# Fitting antibody loops to ribosomal protein bS6

How can a binder cover a patch of oily side chains when charged ones crowd its edges? That is the problem posed by small ribosomal subunit protein bS6 from Flavobacteriales, whose strands present methionine, leucine and aromatic rings beside glutamate, lysine and arginine.

Target sequence, possibly a single domain: MSHYESMFILNPALSEPQVKDAIKKYEDFLKSKGCNIVDVENWGLKKLAYKIQNKLSGFYALIDFEFDGSYENIINLYETELKRDERVMRYLNVSLDKDANAWAVKRRNKLKKEKL

Starting antibody Fv: VH: QVQLVQSGAEVKKPGASVKVSCKASGYTFEDDGISWVRQAPGQGIEWMGWIQLDDGETNYAQKVQGRVTMTTDRSTSTAYMDLRSLRSDDTAVYYCARLEQIDILGLKFYGLFDVWGQGTTVTVSS VL: DVVMTQSPLSLPVTLGQPASISCRSSQSIPRILAWLLWNWFQQRPGQSPRRLIYKVSTRSSGVPDRFSGSGSGTDFTLKISRVEAEDVGFYYCMQGKQSTATFGGGTKVEIK

Structure prediction before any mutation:
């Protein structure tokens, strides 16, 4: 059983219905691939610590999902859909079946180096 | 070696103010933050607030909102916590701790508290 | 308004025996955030707190491997596999957030 958390930022210019539609699209996409949706969180509009696509804010959403099997193709397809979507400014998908702590440490060290 | 060194113990009367200092050494006093907590006698740790060093942004716990001011002096690498209108239940050991900012997808989060000061005892009594 | 509940409040342990401290958050935390924001602190008698564990399960530098952390969702655990005399003191869980930090109420570990 593979378990992922997907967090993504949507364009702040979207209306509330458009935000809900975007989140629904990705929830439905994952369901269509046989994933079980564990949780969906709409965090609303947040101020960014730095500009992303020349924006200072964005709508944050999190989808917690799991799927049976070794089909890494599902994540690649999901990420392709996120990349194509002009409403999605950035995303971060993390596997919870692996040592996610090791991934988080590596990313944090990279960000700390860029600040120095 | 990274260190946080706090000012000495204080004895105050109710209604007075106290200003505790926290001097940093052994690291760049620029991108991190300082968090302040307190511990009343025989009690647990209570978070009071934090200040970011890069822009001076603060966030205070609701319980002390309106009575606390946190500031920094970059030239001396010192953070300050000023608590006003002291009451007897403000009697505690006050600690500063280094706050590391963590970026997750453009959001800042505050955690890690990896270096702590030695504590400053503040006693409020009539 | 997250509440962190630790148990037990007092934990007398025989030297060399294991100890386990639980911390429950009133709100489930996404695992991405728990990895970065969940900490355990030790406060020995007369000393300031020190960080033992961060990111749920990562030991801080200089912390012996008898300390381990685990958990997800609402439930997190600190374990000491073989308690030593120097482990006496208070232990606190802490959850950082975007704008606040919340500590558990503490657990006193003492040798019987």
């Amino acid at each position: 059983m593979s378990h992922y958390e997907s967090m993504f930022i949507l364009n702040p210019a979207l209306s509330e219905p458009q935000v809900k539609d975007a989140i629904k699209k990705y929830e439905d996409f994952l369901k269509s691939k046989g994933c079980n949706i564990v949780d969906v969180e709409n965090w609303g509009l947040k101020k960014l610590a730095y500009k992303i696509q020349n924006k200072l804010s964005g709508f944050y959403a999190l989808i917690d999902f799991e799927f049976d099997g070794s089909y890494e193709n599902i994540i690649n397809l999901y990420e392709t859909e996120l990349k194509r979507d002009e409403r999605v400014m950035r995303y971060l998908n993390v596997s919870l079946d692996k040592d996610a702590n090791a991934w988080a440490v590596k990313r944090r060290n990279k960000l700390k180096k860029e600040k120095l | 070696q990274v260190q946080l060194v706090q000012s000495g113990a204080e004895v105050k009367k109710p209604g007075a103010s106290v200003k505790v200092s926290c001097k940093a050494s052994g690291y760049t006093f620029e991108d991190d933050g300082i968090s302040w907590v307190r511990q009343a006698p025989g009690q647990g740790i209570e978070w009071m607030g934090w200040i970011q060093l890069d822009d001076g942004e603060t966030n205070y716990a609701q319980k002390v909102q309106g009575r606390v001011t946190m500031t920094t002096d970059r030239s001396t690498s010192t953070a300050y916590m000023d608590l006003r209108s002291l009451r007897s239940d403000d009697t505690a050991v006050y600690y500063c701790a280094r706050l590391e900012q963590i970026d997750i997808l453009g959001l800042k989060f505050y955690g890690l508290f990896d270096v702590w000061g030695q504590g400053t005892t503040v006693t409020v009594s009539s | 308004d997250v509440v962190m509940t630790q148990s037990p409040l007092s934990l007398p342990v025989t030297l060399g025996q294991p100890a386990s401290i639980s911390c429950r958050s009133s709100q489930s935390i996404p695992r991405i955030l728990a990895w970065l924001l969940w900490n355990w602190f030790q406060q020995r008698p007369g000393q300031s707190p020190r960080r033992l564990i961060y990111k749920v399960s990562t030991r801080s530098s200089g912390v012996p491997d008898r300390f381990s952390g685990s958990g997800s969702g609402t439930d997190f655990t600190l374990k000491i596999s073989r308690v030593e005399a120097e482990d006496v003191g208070f232990y606190y869980c802490m959850q950082g957030k975007q704008s606040t930090a919340t500590f558990g109420g503490g657990t006193k570990v003492e040798i019987k």

Every structure and binding effect here is computed, and none has been measured. H: and L: mark the antibody's heavy and light chains, and residues without a prefix belong to the target. Numbering runs sequentially along each chain. In each round, a script applies swaps to the running best.

## CDR-H3 and the target loop around A49

Round 1. What do H:Q101I and H:G106Q do? H:Q101 has no lasting contact, while H:G106 makes a backbone hydrogen bond with the backbone of A49.

Prediction: The design binds more tightly and becomes the running best. The antibody repositions, and H:Q106 keeps the backbone bond, lies against L48, Y50 and I52, and hydrogen-bonds to Y50. H:I101 grazes R108, while H:D103 leaves Y50 and H:K108 leaves A49. Filling the space beside glycine plausibly helps, though neither swap is isolated.

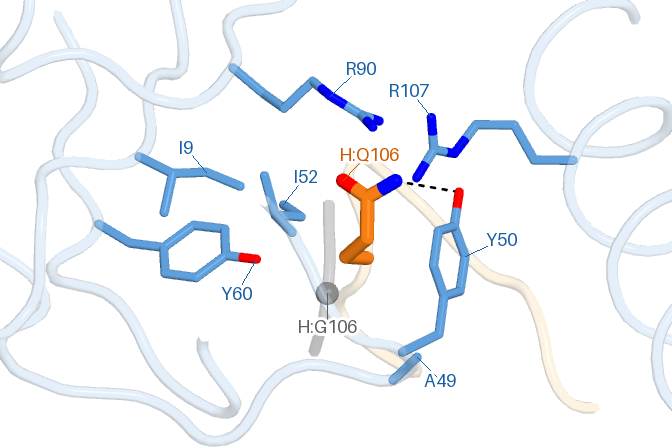
H:G106Q near A49, Y50 and I52, with the old side chain gray, the new one orange and target residues blue. Only one of the repeated predictions is pictured each time, with dashes for its possible hydrogen bonds; some don't hold up in repeat predictions, and the text doesn't count them.

Round 2. What about H:D103I with H:Q106A? H:D103 now forms a salt bridge with R107, and H:Q106 has its new contacts.

Prediction: The pair is expected to enhance affinity and is carried forward. H:I103 gives up the bridge and rests on A49. H:A106 retains L48, Y50 and the backbone bond, so glutamine's side-chain hydrogen bond appears dispensable. Exposed polar bonds compete with water, and nonpolar contact may be worth more here.

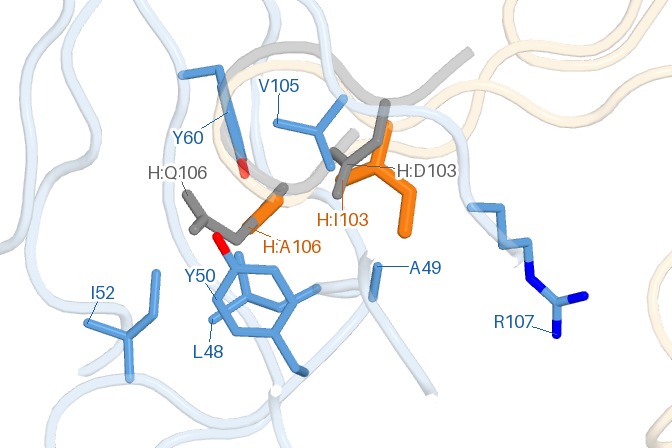
H:Q106A and H:D103I beside L48, A49, Y50 and R107.

## The face of the sheet

Round 3. How do H:D31S, H:K108V and L:I32W fare? H:D31 is free of the target, and H:K108 is back against A49. L:I32 touches V94 and bonds to E5 through its backbone.

Prediction: Binding is weaker, so the running best stands. L:W32 reaches E5, L92, V94, L96 and W103, but the complex shifts and the backbone bond disappears. H:V108 only brushes A49, and H:S31 stays free. Touching more residues need not mean fitting better.

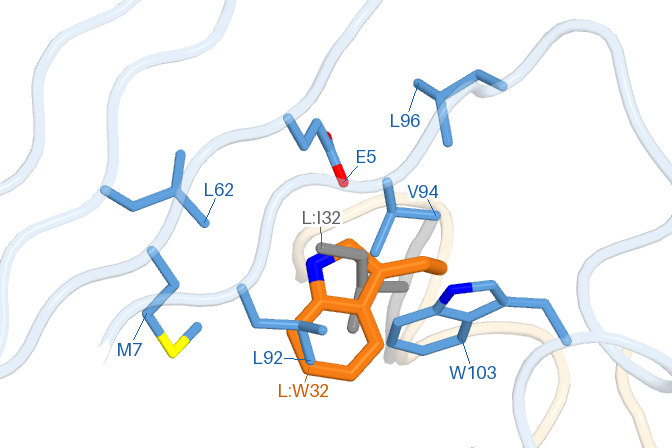
L:I32W among E5, L92, V94, L96 and W103.

Round 4. Do the aromatic swaps H:L105W and L:I32F suit the sheet? H:L105 nestles among M7, I9, Y60, R90, Y91 and L92, while L:I32 holds E5 and V94.

Prediction: By the model, this design is less likely to bind, and it is dropped. L:F32 preserves isoleucine's contacts. H:W105 keeps its backbone bond to Y60 but otherwise meets only M7 and L92 as the antibody moves. The ring is probably too bulky for leucine's hollow.

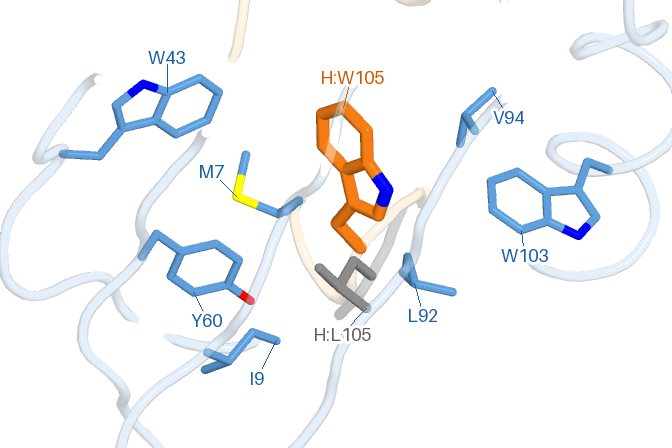
H:L105W with M7, I9, Y60 and L92.

## The rim from L96 to K110

Round 5. What follows from H:F109Y, H:L112G and L:W35R? Neither heavy-chain residue has a steady partner, and framework residue L:W35 leans on A100.

Prediction: The trio is helpful and joins the running best. L:R35 touches L96 and A100 and hydrogen-bonds to the backbones of L96 and K98. H:Y109 skims W43, H:G112 touches nothing, and H:Q52 gains a bond to R107. Arginine suits exposed backbone carbonyls, making it a likely contributor, though it is not tested alone.

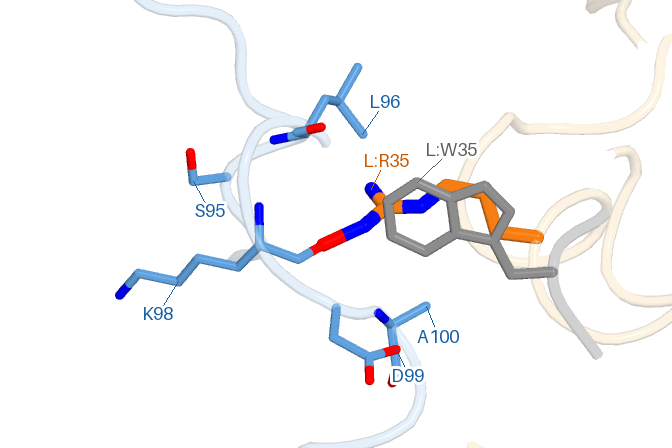
L:W35R beside L96, K98 and A100.

Round 6. What happens with H:K108Y and L:Q98G? H:K108 lies against A49 and R107, close to the latter's like charge. L:Q98 just reaches K46.

Prediction: Expected affinity falls, and neither swap is kept. H:Y108 hydrogen-bonds to R107 and the A49 backbone, which looks attractive. However, H:D54 loses its salt bridge with R107, and L:G98 makes no contact. Disturbing the arginine's existing partners may outweigh removing the repulsion.

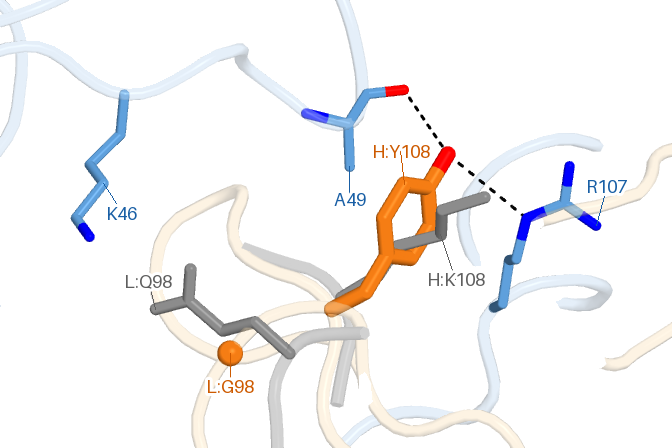
H:K108Y and L:Q98G with K46, A49 and R107.

Round 7. What is the effect of H:E30S and H:I103S? H:E30 has no regular contact. H:I103 now pairs backbones with V105 and lies along K106, R107 and K110.

Prediction: The changes are harmful and are discarded. H:S30 remains free, and H:S103 merely grazes Y50. H:Q52 and H:D54 release R107, and H:E100 loses its salt bridge to K106, although L:R31 gains one to D64. Isoleucine may brace this segment by covering the carbon stems of its basic side chains.

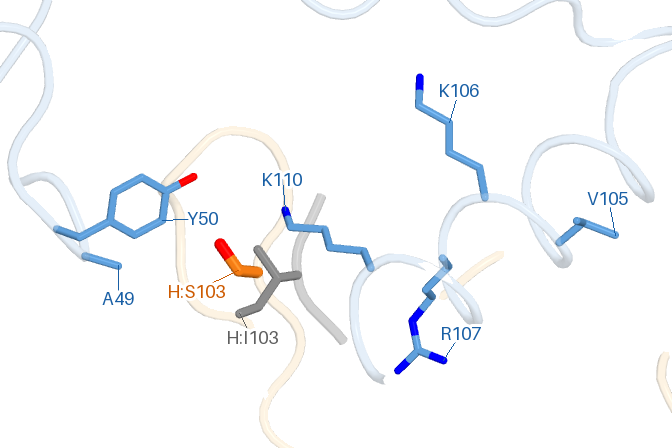
H:I103S near Y50, V105, K106, R107 and K110.

## CDR-L1 and the neighboring heavy-chain loops

Round 8. How does the site take H:L107F and L:I32V? H:L107 contacts W43, K46 and Y60. L:I32, still bonded to E5, now lies against E5, M7, V94 and W103.

Prediction: The variant binds more weakly than the running best and is set aside. H:F107 keeps the same neighbors, whereas the shorter L:V32 loses M7 and V94. Thinner coverage of the sheet could contribute, but the phenylalanine's share is unknown.

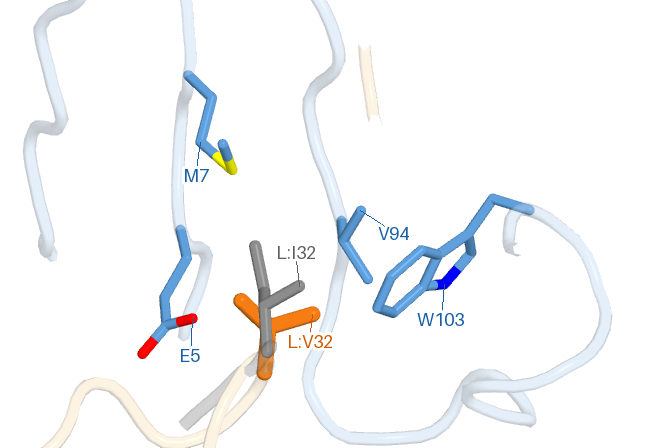
L:I32V with E5, M7, V94 and W103.

Round 9. Where do H:K108Y, H:Y109I and L:I32L lead? The old residues touch, respectively, A49 and R107; W43, faintly; and E5, M7, V94 and W103.

Prediction: This design is far less likely to bind, by the model, and is rejected. H:Y108 meets only A49, and H:I109 meets nothing. L:L32 keeps V94 and the E5 bond but trades M7 and W103 for A100. R107 loses both its H:D54 bridge and its backbone bond with H:I101, so loosening in several places may explain the large drop.

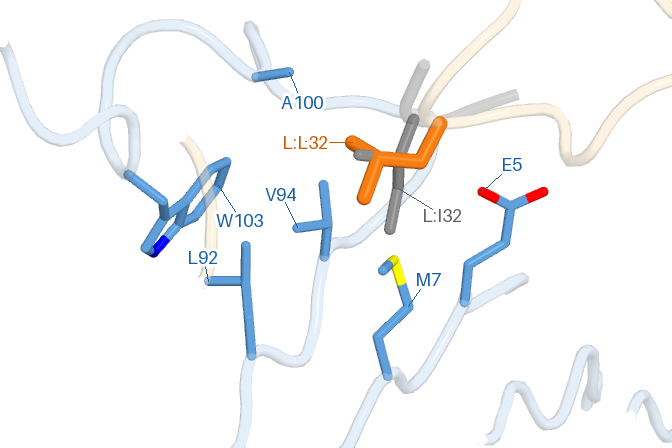
L:I32L near E5, M7, V94, A100 and W103.

Round 10. What comes of H:I104S, L:I32V and L:L33I? H:I104 rests on W103, L:I32 spans the sheet and W103, and L:L33 brushes W43.

Prediction: These swaps are expected to reduce affinity, leaving the running best unchanged. L:I33 settles on W43, but H:S104 only skims L92, and L:V32 holds M7 and V94 without W103. The antibody shifts, breaking salt bridges to K106 and R107. Uncovering W103 may unsettle that whole segment.

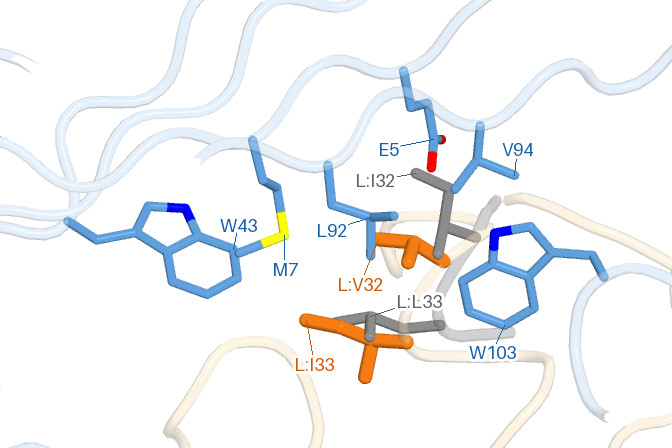
L:I32V and L:L33I with M7, W43, V94 and W103.

Round 11. What about H:D31S, L:I29R and L:I32L? H:D31 glances off R108, L:I29 has no partner, and L:I32 sits as before.

Prediction: The set is harmless but no improvement, and is not adopted. In a shifted complex, L:R29 forms a salt bridge with D39, and L:R31 forms one with E5. L:L32 exchanges M7 and W103 for L96, while H:S31 is free. The new bridges may offset the losses. Evidently leucine at L:32 does not by itself force a drop like round 9's.

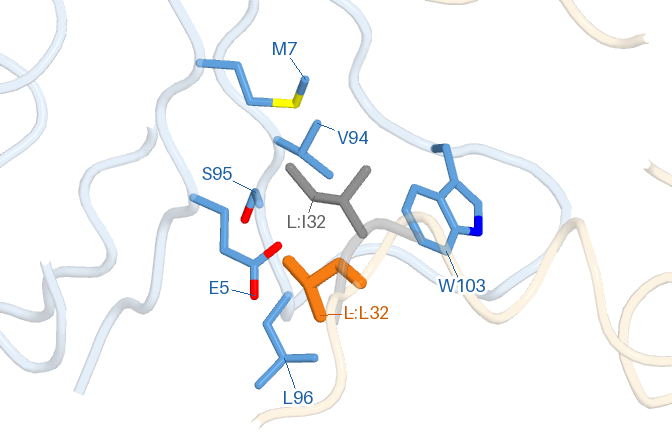
L:I32L beside E5, M7, V94, L96 and W103.

Round 12. How do L:P30I and L:R31V change things? L:P30 touches L62, while L:R31 touches L96 and bonds to E5 through its backbone.

Prediction: The antibody binds more weakly, so both are left behind. L:I30 adds E5 and M7, and L:V31 keeps arginine's contacts. Yet the complex rearranges, and H:Q52, H:D54 and H:I101 lose their bonds to R107. Proline's rigidity may help position the antibody, with consequences well beyond its own loop.

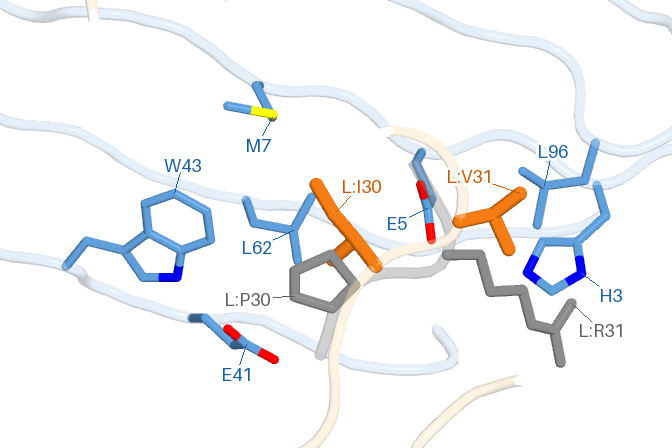
L:P30I and L:R31V near E5, M7, L62 and L96.

Round 13. What do H:D31E and H:A106V bring? H:D31 scarcely reaches R108, and H:A106 contacts L48 and Y50 while pairing with A49.

Prediction: Affinity is about the same, and the running best stays. H:V106 retains those contacts and adds I9 and I52, while H:E31 finds no partner. L:R35 slips off A100, and L:L36 off A104. There seems to be room at H:106, without an evident reward for filling more of it.

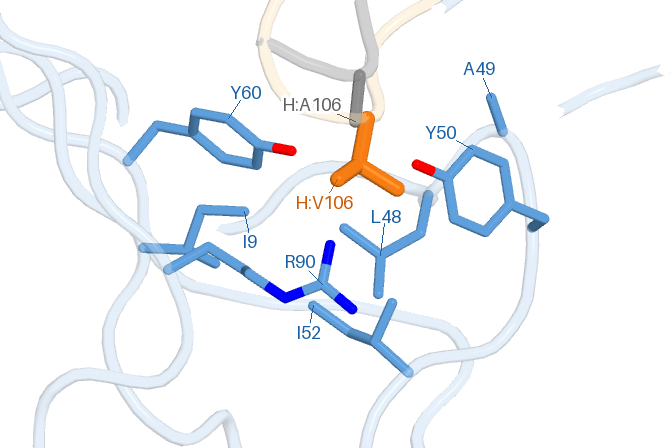
H:A106V among I9, L48, A49, Y50 and I52.

Round 14. What results from H:D55Y and L:I32K? H:D55 forms a salt bridge with R107, and L:I32 covers its largely nonpolar patch beside E5.

Prediction: The combination is harmful and is not retained. H:Y55 leaves the target. L:K32 touches E5 and L96 but makes no salt bridge and loses the backbone bond as the antibody moves. Removing R107's acidic partner and putting charge on an oily patch could both cost affinity.

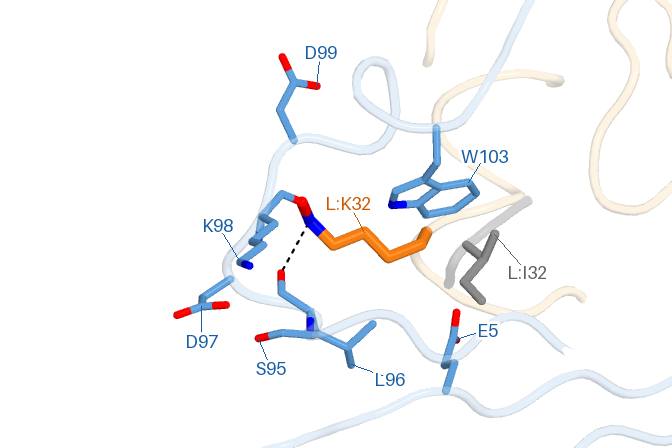
L:I32K near E5, L96 and W103.

## The whole interface

The overall best comes from round 5 and carries H:Q101I, H:D103I, H:G106A, H:F109Y, H:L112G and L:W35R. It is predicted to bind far more tightly than the start, with moderate confidence in the modelled interface.

Its sequence: VH: QVQLVQSGAEVKKPGASVKVSCKASGYTFEDDGISWVRQAPGQGIEWMGWIQLDDGETNYAQKVQGRVTMTTDRSTSTAYMDLRSLRSDDTAVYYCARLEIIIILALKYYGGFDVWGQGTTVTVSS VL: DVVMTQSPLSLPVTLGQPASISCRSSQSIPRILARLLWNWFQQRPGQSPRRLIYKVSTRSSGVPDRFSGSGSGTDFTLKISRVEAEDVGFYYCMQGKQSTATFGGGTKVEIK

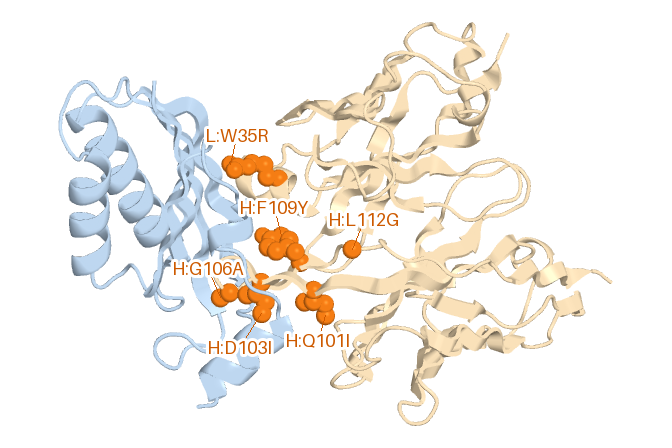
The final complex, with the target pale blue, the binder pale orange and side chains that differ from the start as orange spheres.

What does this target want? Since swaps always come in groups, single-position preferences remain inferences. On the sheet, the predictions favor aliphatic side chains: leucine at H:105 among M7, I9 and L92, leucine at H:107 against W43 and Y60, and isoleucine at L:32, which joins H:I104 on W103. Proline suits L:30. H:106 should keep its backbone bond to A49, with alanine sufficient beside L48 and Y50.

At the rim, they favor isoleucine at H:101 and H:103 along the basic segment, H:Q52, H:D54 and H:D55 around R107, and H:E100 against K106. Arginine at L:35 supplies hydrogen bonds to the target's backbone.

They argue against large rings at H:105 or L:32, charge at L:32, serine at H:103 or H:104, and local gains that cost R107 its network of partners.